# Mutations in a nanobody designed against a bacterial cupin domain-containing protein

Target, a bacterial cupin domain-containing protein: MPEPHAHATRWTLDATLASLPLPATAKWPDGVFDIEVFARSGTSLELFAPRGEDRQTPHAQDEFYIVVAGEAELHVREADGSMRVLPARPGDALFVAAGVEHRFHAISGDFAAWVVFFPRESA

Starting nanobody (VHH): QVQLQESGGGLVQPGGSLRLSCAASGTSYFLGSMGWYRQAPGKERELVASINGRPGTYYAESVEGRFTISRDNVKNTLYLQMNSLKPEDTAMYYCRDYLSGSWGQGTQVTVSS

Co-folded model of the target and the binder:
């Protein structure tokens, strides 16, 4: 039988922010402004701290954004093609379903959110 | 603290394949964002591939289509599958854990006839 393991840990905002940006790549020449700290069984947690334009595309999983610093506007494409704007302020939780087009705009210089990705509900 | 150990390097002919492994361990070892780097003699260490949540997989142009980064969260192991190897892939390969900033000790890959 495997030995017991510690099953609790703590990720701090300050330490996680200090790891950003991740090294620049050809696709992201200014650096990568998100870091995944946990992934298990289809669920993940990352810190998302975009600087400048958010060019994300729809994700296959459901997601929560839990805003912990700064402010932004989450622009969400509705089923009818219109855009809905959701304010994002510290303490807010935002939900975006799998496949839904969304991007943050008006991003403050200190904006940061924890993001939980999790499996979409089977339809 | 995260401790990283690479393995799977060796001597291989051009066109061959190798799979590198990076075993991660520590008191609270959860695989997150990680990357593979390489350093050829006389050159700077360069990013080869990284995995950073969905869809955060990145590959250097020189290896795209030939290398695949993956991870096994049950085994806490990062992998680099290297196919169609070329002499210019010869280097010491290192894994890195981005959150802690830790590096492994490296594993040598040599592609030669």
């Amino acid at each position: 039988m495997p030995e017991p393991h510690a099953h609790a840990t703590r990720w701090t905002l300050d330490a996680t922010l200090a790891s950003l940006p991740l090294p620049a790549t050809a696709k992201w020449p200014d650096g990568v402004f998100d870091i995944e700290v946990f992934a298990r069984s289809g669920t993940s947690l990352e810190l998302f701290a975009p600087r400048g334009e958010d060019r994300q595309t729809p994700h296959a999983q459901d997601e929560f954004y839990i805003v912990v610093a700064g402010e932004a506007e989450l622009h969400v494409r509705e089923a009818d093609g219109s855009m809905r704007v959701l304010p994002a302020r510290p303490g807010d939780a935002l939900f975006v379903a799998a496949g839904v087009e969304h991007r943050f705009h008006a991003i403050s210089g200190d904006f940061a959110a924890w993001v939980v990705f999790f499996p979409r509900e089977s339809a | 603290q995260v401790q990283l150990q690479e393995s799977g390097g060796g001597l291989v002919q051009p066109g061959g394949s190798l799979r590198l492994s990076c075993a991660a361990s520590g008191t609270s070892y959860f695989l997150g964002s990680m990357g593979w780097y390489r350093q050829a003699p006389g050159k700077e260490r360069e990013l080869v591939a990284s995995i950073n949540g969905r869809p955060g997989t990145y590959y250097a142009e020189s290896v795209e289509g030939r290398f695949t980064i993956s991870r096994d969260n049950v085994k806490n192991t990062l992998y680099l599958q290297m196919n169609s190897l070329k002499p210019e892939d010869t280097a010491m390969y290192y894994c890195r854990d981005y959150l802690s900033g830790s590096w492994g000790q490296g594993t040598q890959v040599t592609v030669s006839s």

Numbering is sequential along each chain rather than by an antibody scheme. The site includes a target strand running from Asp34 to Arg40, where Glu36 makes backbone hydrogen bonds with binder Ser33 and a salt bridge with binder Arg71. Target loops supply further contacts, among them Thr9, Trp11, Leu22, Pro23 and His59. All structures and binding effects described here come from computation and remain to be confirmed by experiment.

(1) F30L, in CDR1, is predicted to make little difference to binding. Phenylalanine rests against target Thr9, Trp11 and Phe38; leucine loses Thr9 but keeps both aromatic partners, suggesting that a smaller hydrophobic group can serve. The starting design remains the running best.

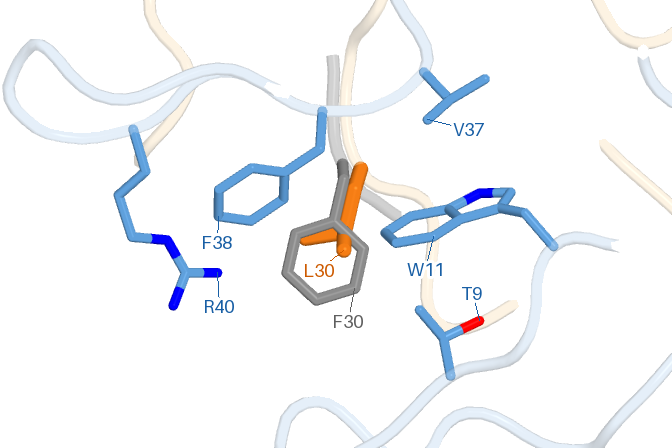
F30L beside target Thr9, Trp11 and Phe38, with the old side chain in gray, the new one in orange and target residues in blue. Each close-up shows one of several predicted models, with close polar atoms joined by dashes; only those that persist from model to model count as bonds in the text.

(2) Carrying Y98Q in CDR3, the binder is expected to attach about as firmly. Tyrosine covers target Leu22 and Pro23, glutamine only Leu22. Binder Ser33 loses a hydrogen bond, but new packing of binder Leu47 on target Pro23 and binder Ser33 on target Ile35 may compensate. Tyrosine is retained.

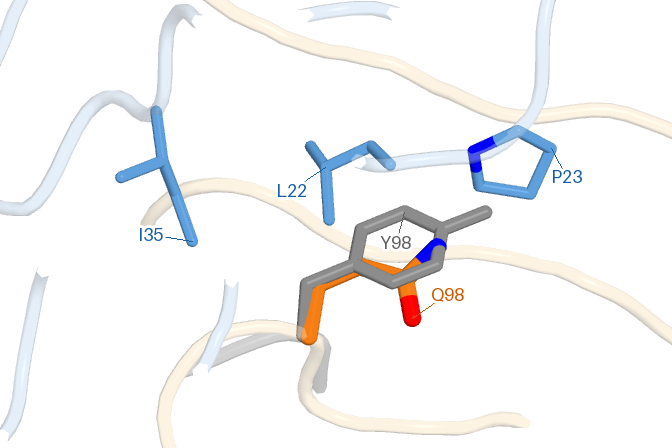
Y98Q with target Leu22, Pro23 and Ile35.

(3) The computed effect of S33H on binding is a large reduction. This CDR1 serine bonds to the backbone of target Glu36, and an imidazole ring may not fit where the chains run so close. The candidate cannot be placed reliably on the target, so its contacts are unknown, and it is dropped.

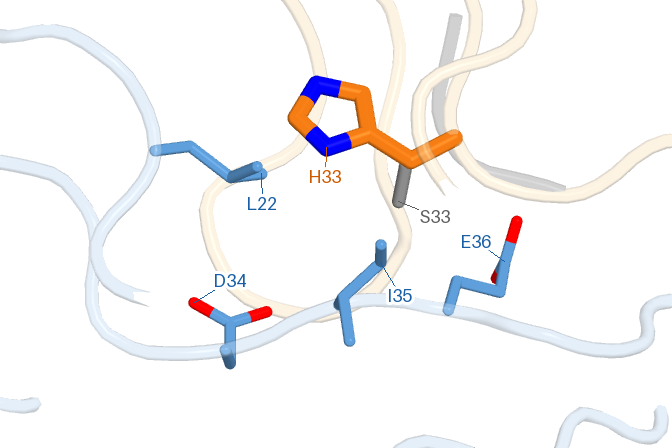
S33H with target Asp34, Ile35 and Glu36.

(4) L31E, in CDR1, is predicted to impair binding. Leucine only grazes target Phe38 and Ala39, whereas glutamate forms a salt bridge with target Arg40. That apparent gain leaves the decline unexplained, and leucine stays.

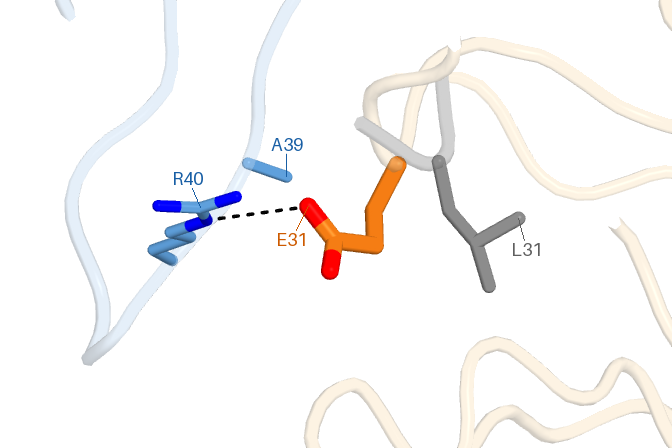
L31E with target Ala39 and Arg40.

(5) With S28G in CDR1, the binder is expected to attach more firmly. Serine scarcely reaches target Ala8 and Thr9, while glycine hydrogen-bonds to Thr9 through its backbone. Glycine's wider range of backbone angles may let the loop settle into this bond. The candidate becomes the running best.

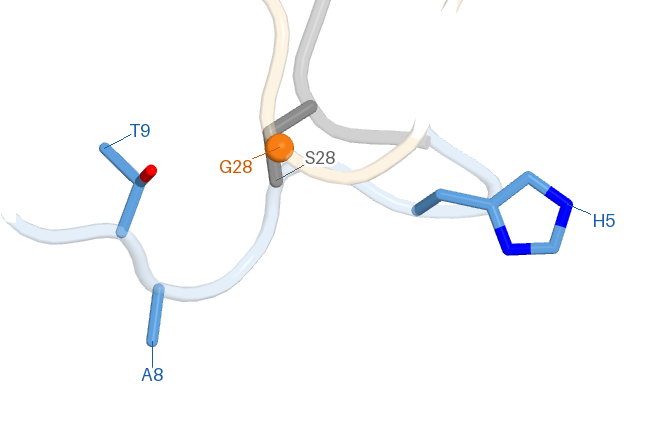
S28G with target His5, Ala8 and Thr9.

(6) Judged against the running best, G53E reduces modelled binding. This CDR2 glycine lies in light contact with target Glu36 and Glu46. Glutamate reaches target Phe117 but brings a negative charge close to Glu36. Binder Arg54 also loses its backbone bond to target Glu46, and binder Pro55 its packing on target Asp34. Repulsion and crowding probably both contribute, and glycine is kept.

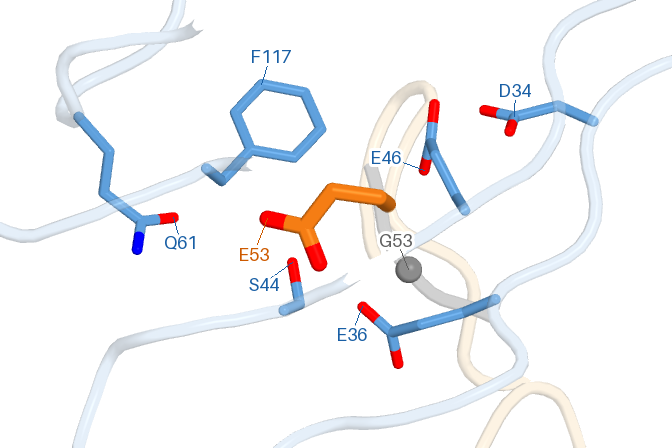
G53E with target Glu36, Glu46 and Phe117.

(7) Y98I is predicted to weaken binding. Isoleucine keeps target Leu22 and exchanges target Pro23 for Ile35. Glutamine also gives up Pro23, without a clear penalty, so that loss alone is no explanation; the β-branched shape may fit less well. Tyrosine again stays.

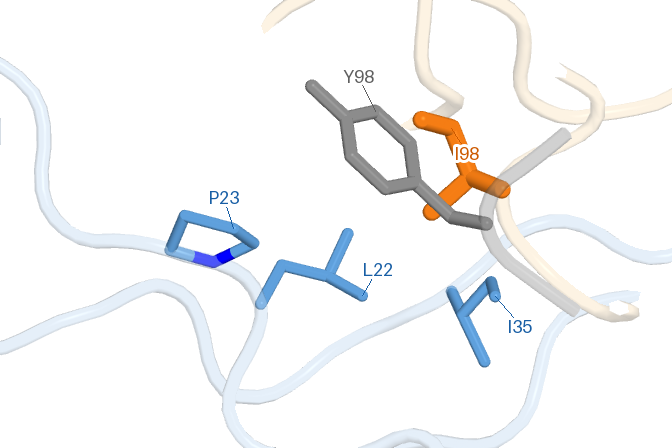
Y98I with target Leu22, Pro23 and Ile35.

(8) Carrying P55S in CDR2, the binder is expected to hold with similar firmness. Proline's packing against target Trp28, Val32 and Asp34 fades to marginal contact. A new hydrogen bond from binder Asn52 to target Asp34, and packing of binder Arg54 on target Glu46, may offset this. The running best is unchanged.

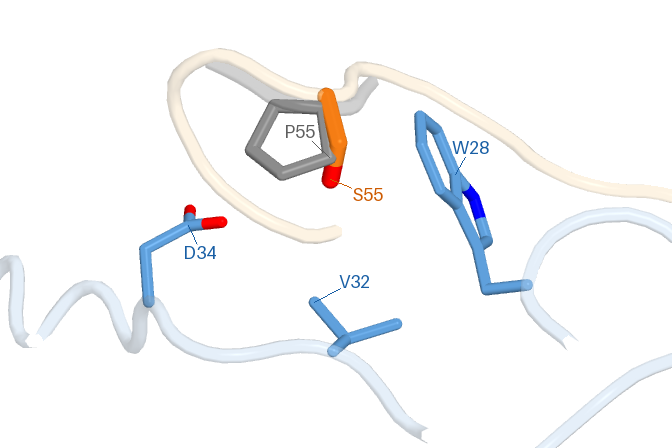
P55S with target Trp28, Val32 and Asp34.

(9) The modelled effect of L31D is a large loss of binding. Aspartate sits more closely against target Ala39 than leucine does, and binder Phe30 and Gly53 gain backbone hydrogen bonds. However, binder Gly28 loses its bond to target Thr9, and binder Asn73 its packing on target Ala39. The loop appears to shift, and both acids tried here fare worse than leucine, which is retained.

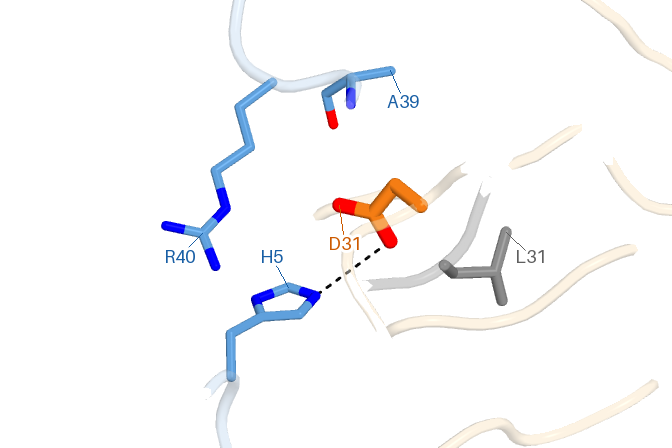
L31D with target His5, Ala39 and Arg40.

(10) R54H, in CDR2, is predicted to improve binding. Arginine forms salt bridges with target Glu46 and Glu63 and hydrogen bonds with target Gln56 and Tyr65. Histidine instead hydrogen-bonds to and packs against target Glu46 and Gln61, preserving the backbone bond to Glu46 and the contacts with target His59 and Phe117. Binder Thr57 gains a backbone bond to target Lys27, and binder Tyr58 reaches target Trp28. The compact ring seems to suit this polar site better than a long charged chain, and it is carried forward.

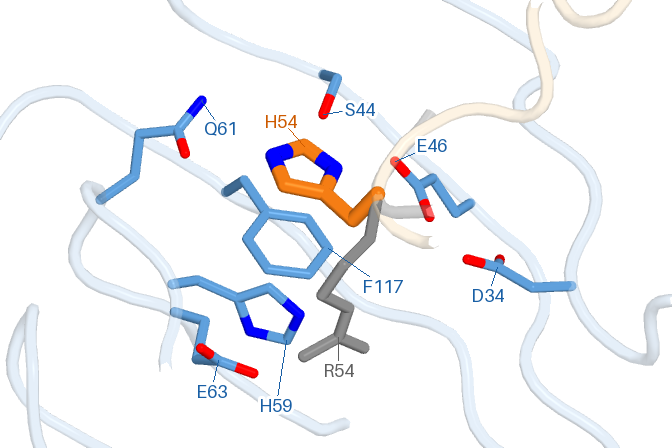
R54H with target Glu46, His59, Gln61, Glu63 and Phe117.

(11) With G32D in CDR1, the binder is expected to attach far less firmly. Glycine just brushes target Glu36. Aspartate presses against target Glu36, Val37 and Phe38 and bonds to the strand's backbone, but sets its charge beside that of Glu36. Binder Thr57 and Tyr58 lose contacts with target Lys27 and Trp28. Repulsion and added bulk plausibly outweigh the new bonds, and the mutation is discarded.

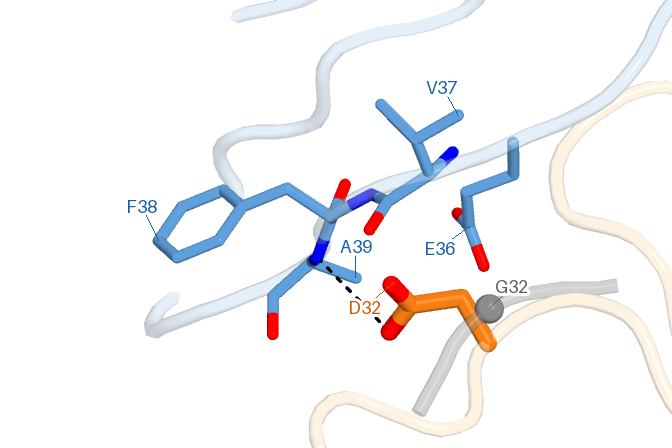
G32D with target Glu36, Val37, Phe38 and Ala39.

(12) The computed effect of G53L is a sharp fall in binding. Leucine reaches target Phe117, which glycine does not, but binder Thr57 loses its bond to target Lys27. Since leucine is uncharged, limited room or a need for glycine's backbone flexibility is the likely cause. Glycine remains.

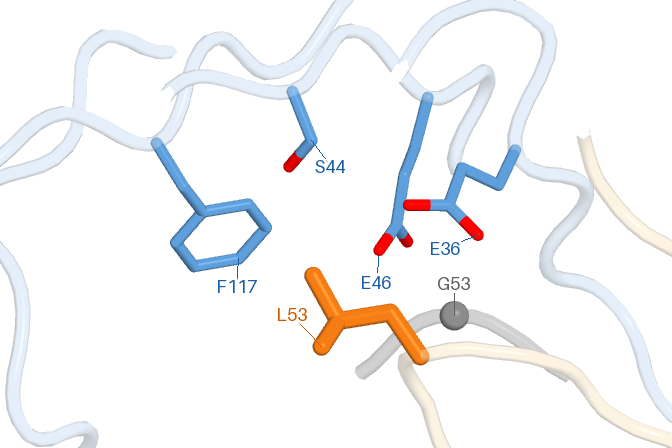
G53L with target Glu36, Glu46 and Phe117.

(13) N52L, in CDR2, is predicted to strengthen binding. In the running best, asparagine packs only against target Trp28; leucine adds target Leu22 and Val32. A nonpolar side chain of similar size presumably fills this hydrophobic patch without the cost of burying an amide. This candidate becomes the running best.

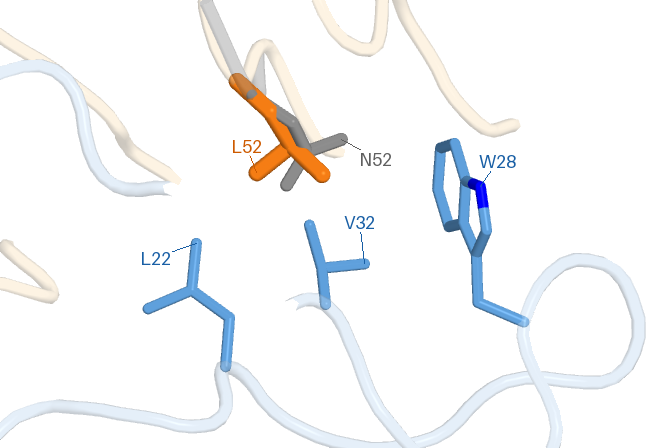
N52L with target Leu22, Trp28 and Val32.

(14) Carrying the reversion H54R, the binder is expected to attach less firmly. Arginine makes a salt bridge with target Asp34 and hydrogen bonds with target Gln56 and Tyr65, but forfeits histidine's side-chain bonds to target Glu46 and Gln61. Binder Leu52 also loses touch with target Val32. Fit again appears to matter more than charge pairing, and histidine stays.

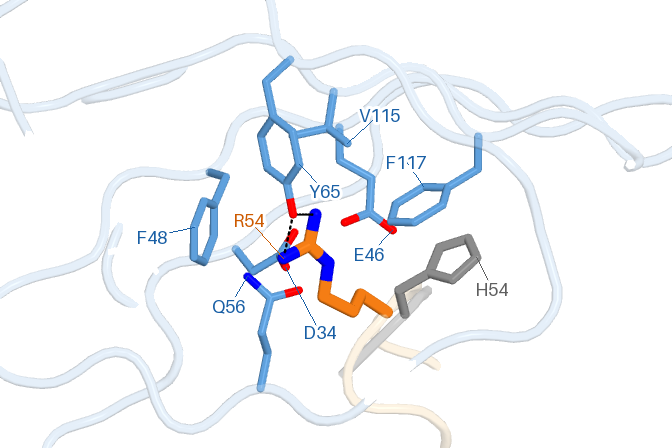
H54R with target Asp34, Glu46, Gln56 and Tyr65.

(15) Against the running best, the modelled effect of L52W is reduced binding. Tryptophan keeps target Leu22 and Val32 and extends to target Pro23 and Thr25, but loses target Trp28. The indole may be too large to sit where leucine does, and it is not adopted.

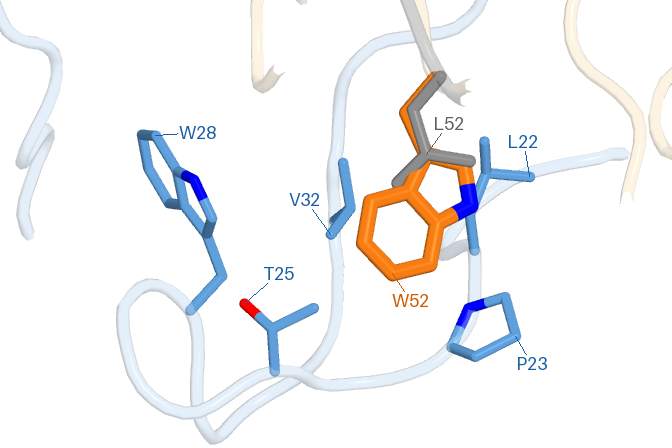
L52W with target Leu22, Pro23, Thr25, Trp28 and Val32.

(16) G32P is predicted to impair binding severely. Proline adds packing along target Glu36, Val37 and Phe38, yet binder Ser33 loses its backbone pairing with Glu36. Binder Gly28 and Phe30 also lose contacts with target Thr9 and Trp11, respectively. As with aspartate, a side chain here seems to displace other interactions, and proline's rigidity may compound this. Glycine is kept.

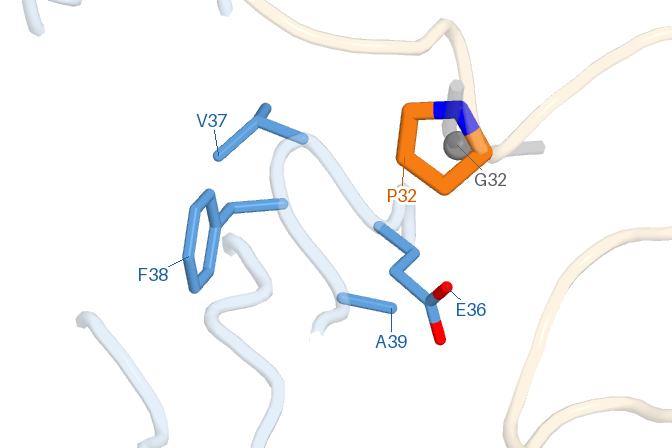
G32P with target Glu36, Val37, Phe38 and Ala39.

(17) With T57N in CDR2, the binder is expected to hold about equally well. Threonine's backbone bond to target Lys27 disappears and asparagine finds no lasting partner, which suggests that this bond contributes little. The running best stands.

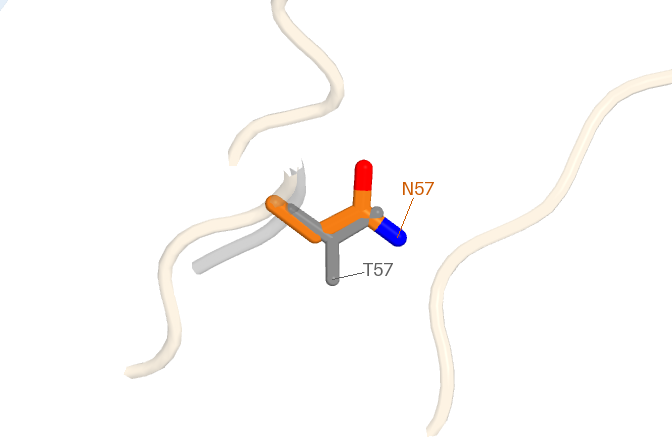
T57N, with no target residue near enough to be drawn.

(18) The computed effect of Y58L on binding is roughly neutral. This CDR2 tyrosine lies against target Thr25 and Trp28. Leucine keeps only Thr25, while binder Leu47 gains contact with target Pro23, perhaps making up the difference. Tyrosine is retained.

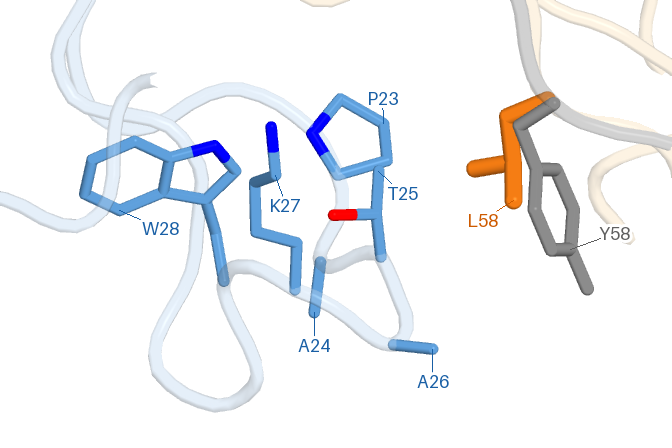
Y58L with target Pro23, Thr25 and Trp28.

(19) G53N is predicted to weaken binding greatly. Asparagine forms hydrogen bonds with target Glu36, Ser44 and Glu46, where glycine makes little contact, but binder Pro55 loses its packing on target Asp34. Acidic, hydrophobic and neutral polar replacements all fare worse, pointing to a need for glycine's small size or flexibility. The mutation is dropped.

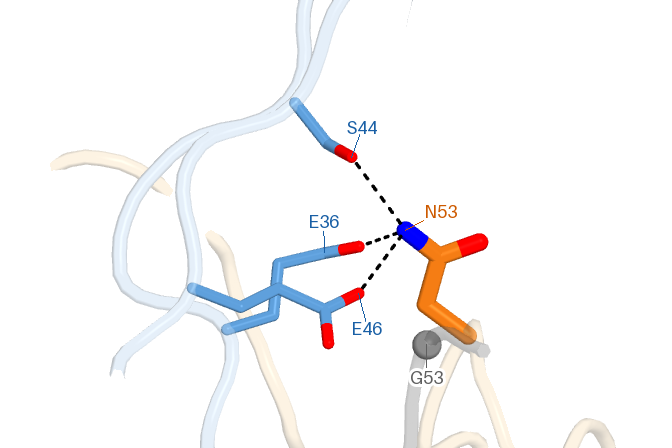
G53N with target Glu36, Ser44 and Glu46.

The overall best design combines S28G, N52L and R54H. It is predicted to bind far better than the starting nanobody, and its interface is modelled with confidence.

Final sequence: QVQLQESGGGLVQPGGSLRLSCAASGTGYFLGSMGWYRQAPGKERELVASILGHPGTYYAESVEGRFTISRDNVKNTLYLQMNSLKPEDTAMYYCRDYLSGSWGQGTQVTVSS

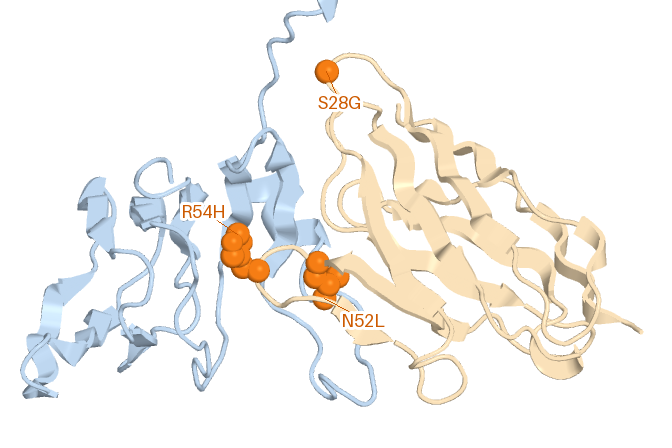
The final complex, with the target in pale blue, the binder in pale orange and side chains that differ from the start as orange spheres.

Against this target, the predictions favor a binder that lies close along the Glu36 strand. Binder Ser33 pairs with the target backbone there, framework Arg71 and Asn73 engage target Glu36 and Ala39, and CDR3 Leu99 rests on target Thr16, Ile35 and Val37, although those last three binder positions are untested. The predicted gains come from glycine at binder position 28, bonding to target Thr9; a medium-sized hydrophobic residue at 52, among target Leu22, Trp28 and Val32; and histidine at 54, bonding to target Glu46 and Gln61.

Binder position 30 accepts either phenylalanine or leucine against target Trp11 and Phe38. Binder positions 55, 57 and 58 tolerate the changes tried, and 98 accepts glutamine but not isoleucine. The predictions disfavor replacing binder Gly32 or Gly53, or introducing an acid at 31, histidine at 33, tryptophan at 52 or arginine at 54. Several of these add contacts locally while costing others nearby, so a new salt bridge or hydrogen bond is best judged by what happens across the whole interface.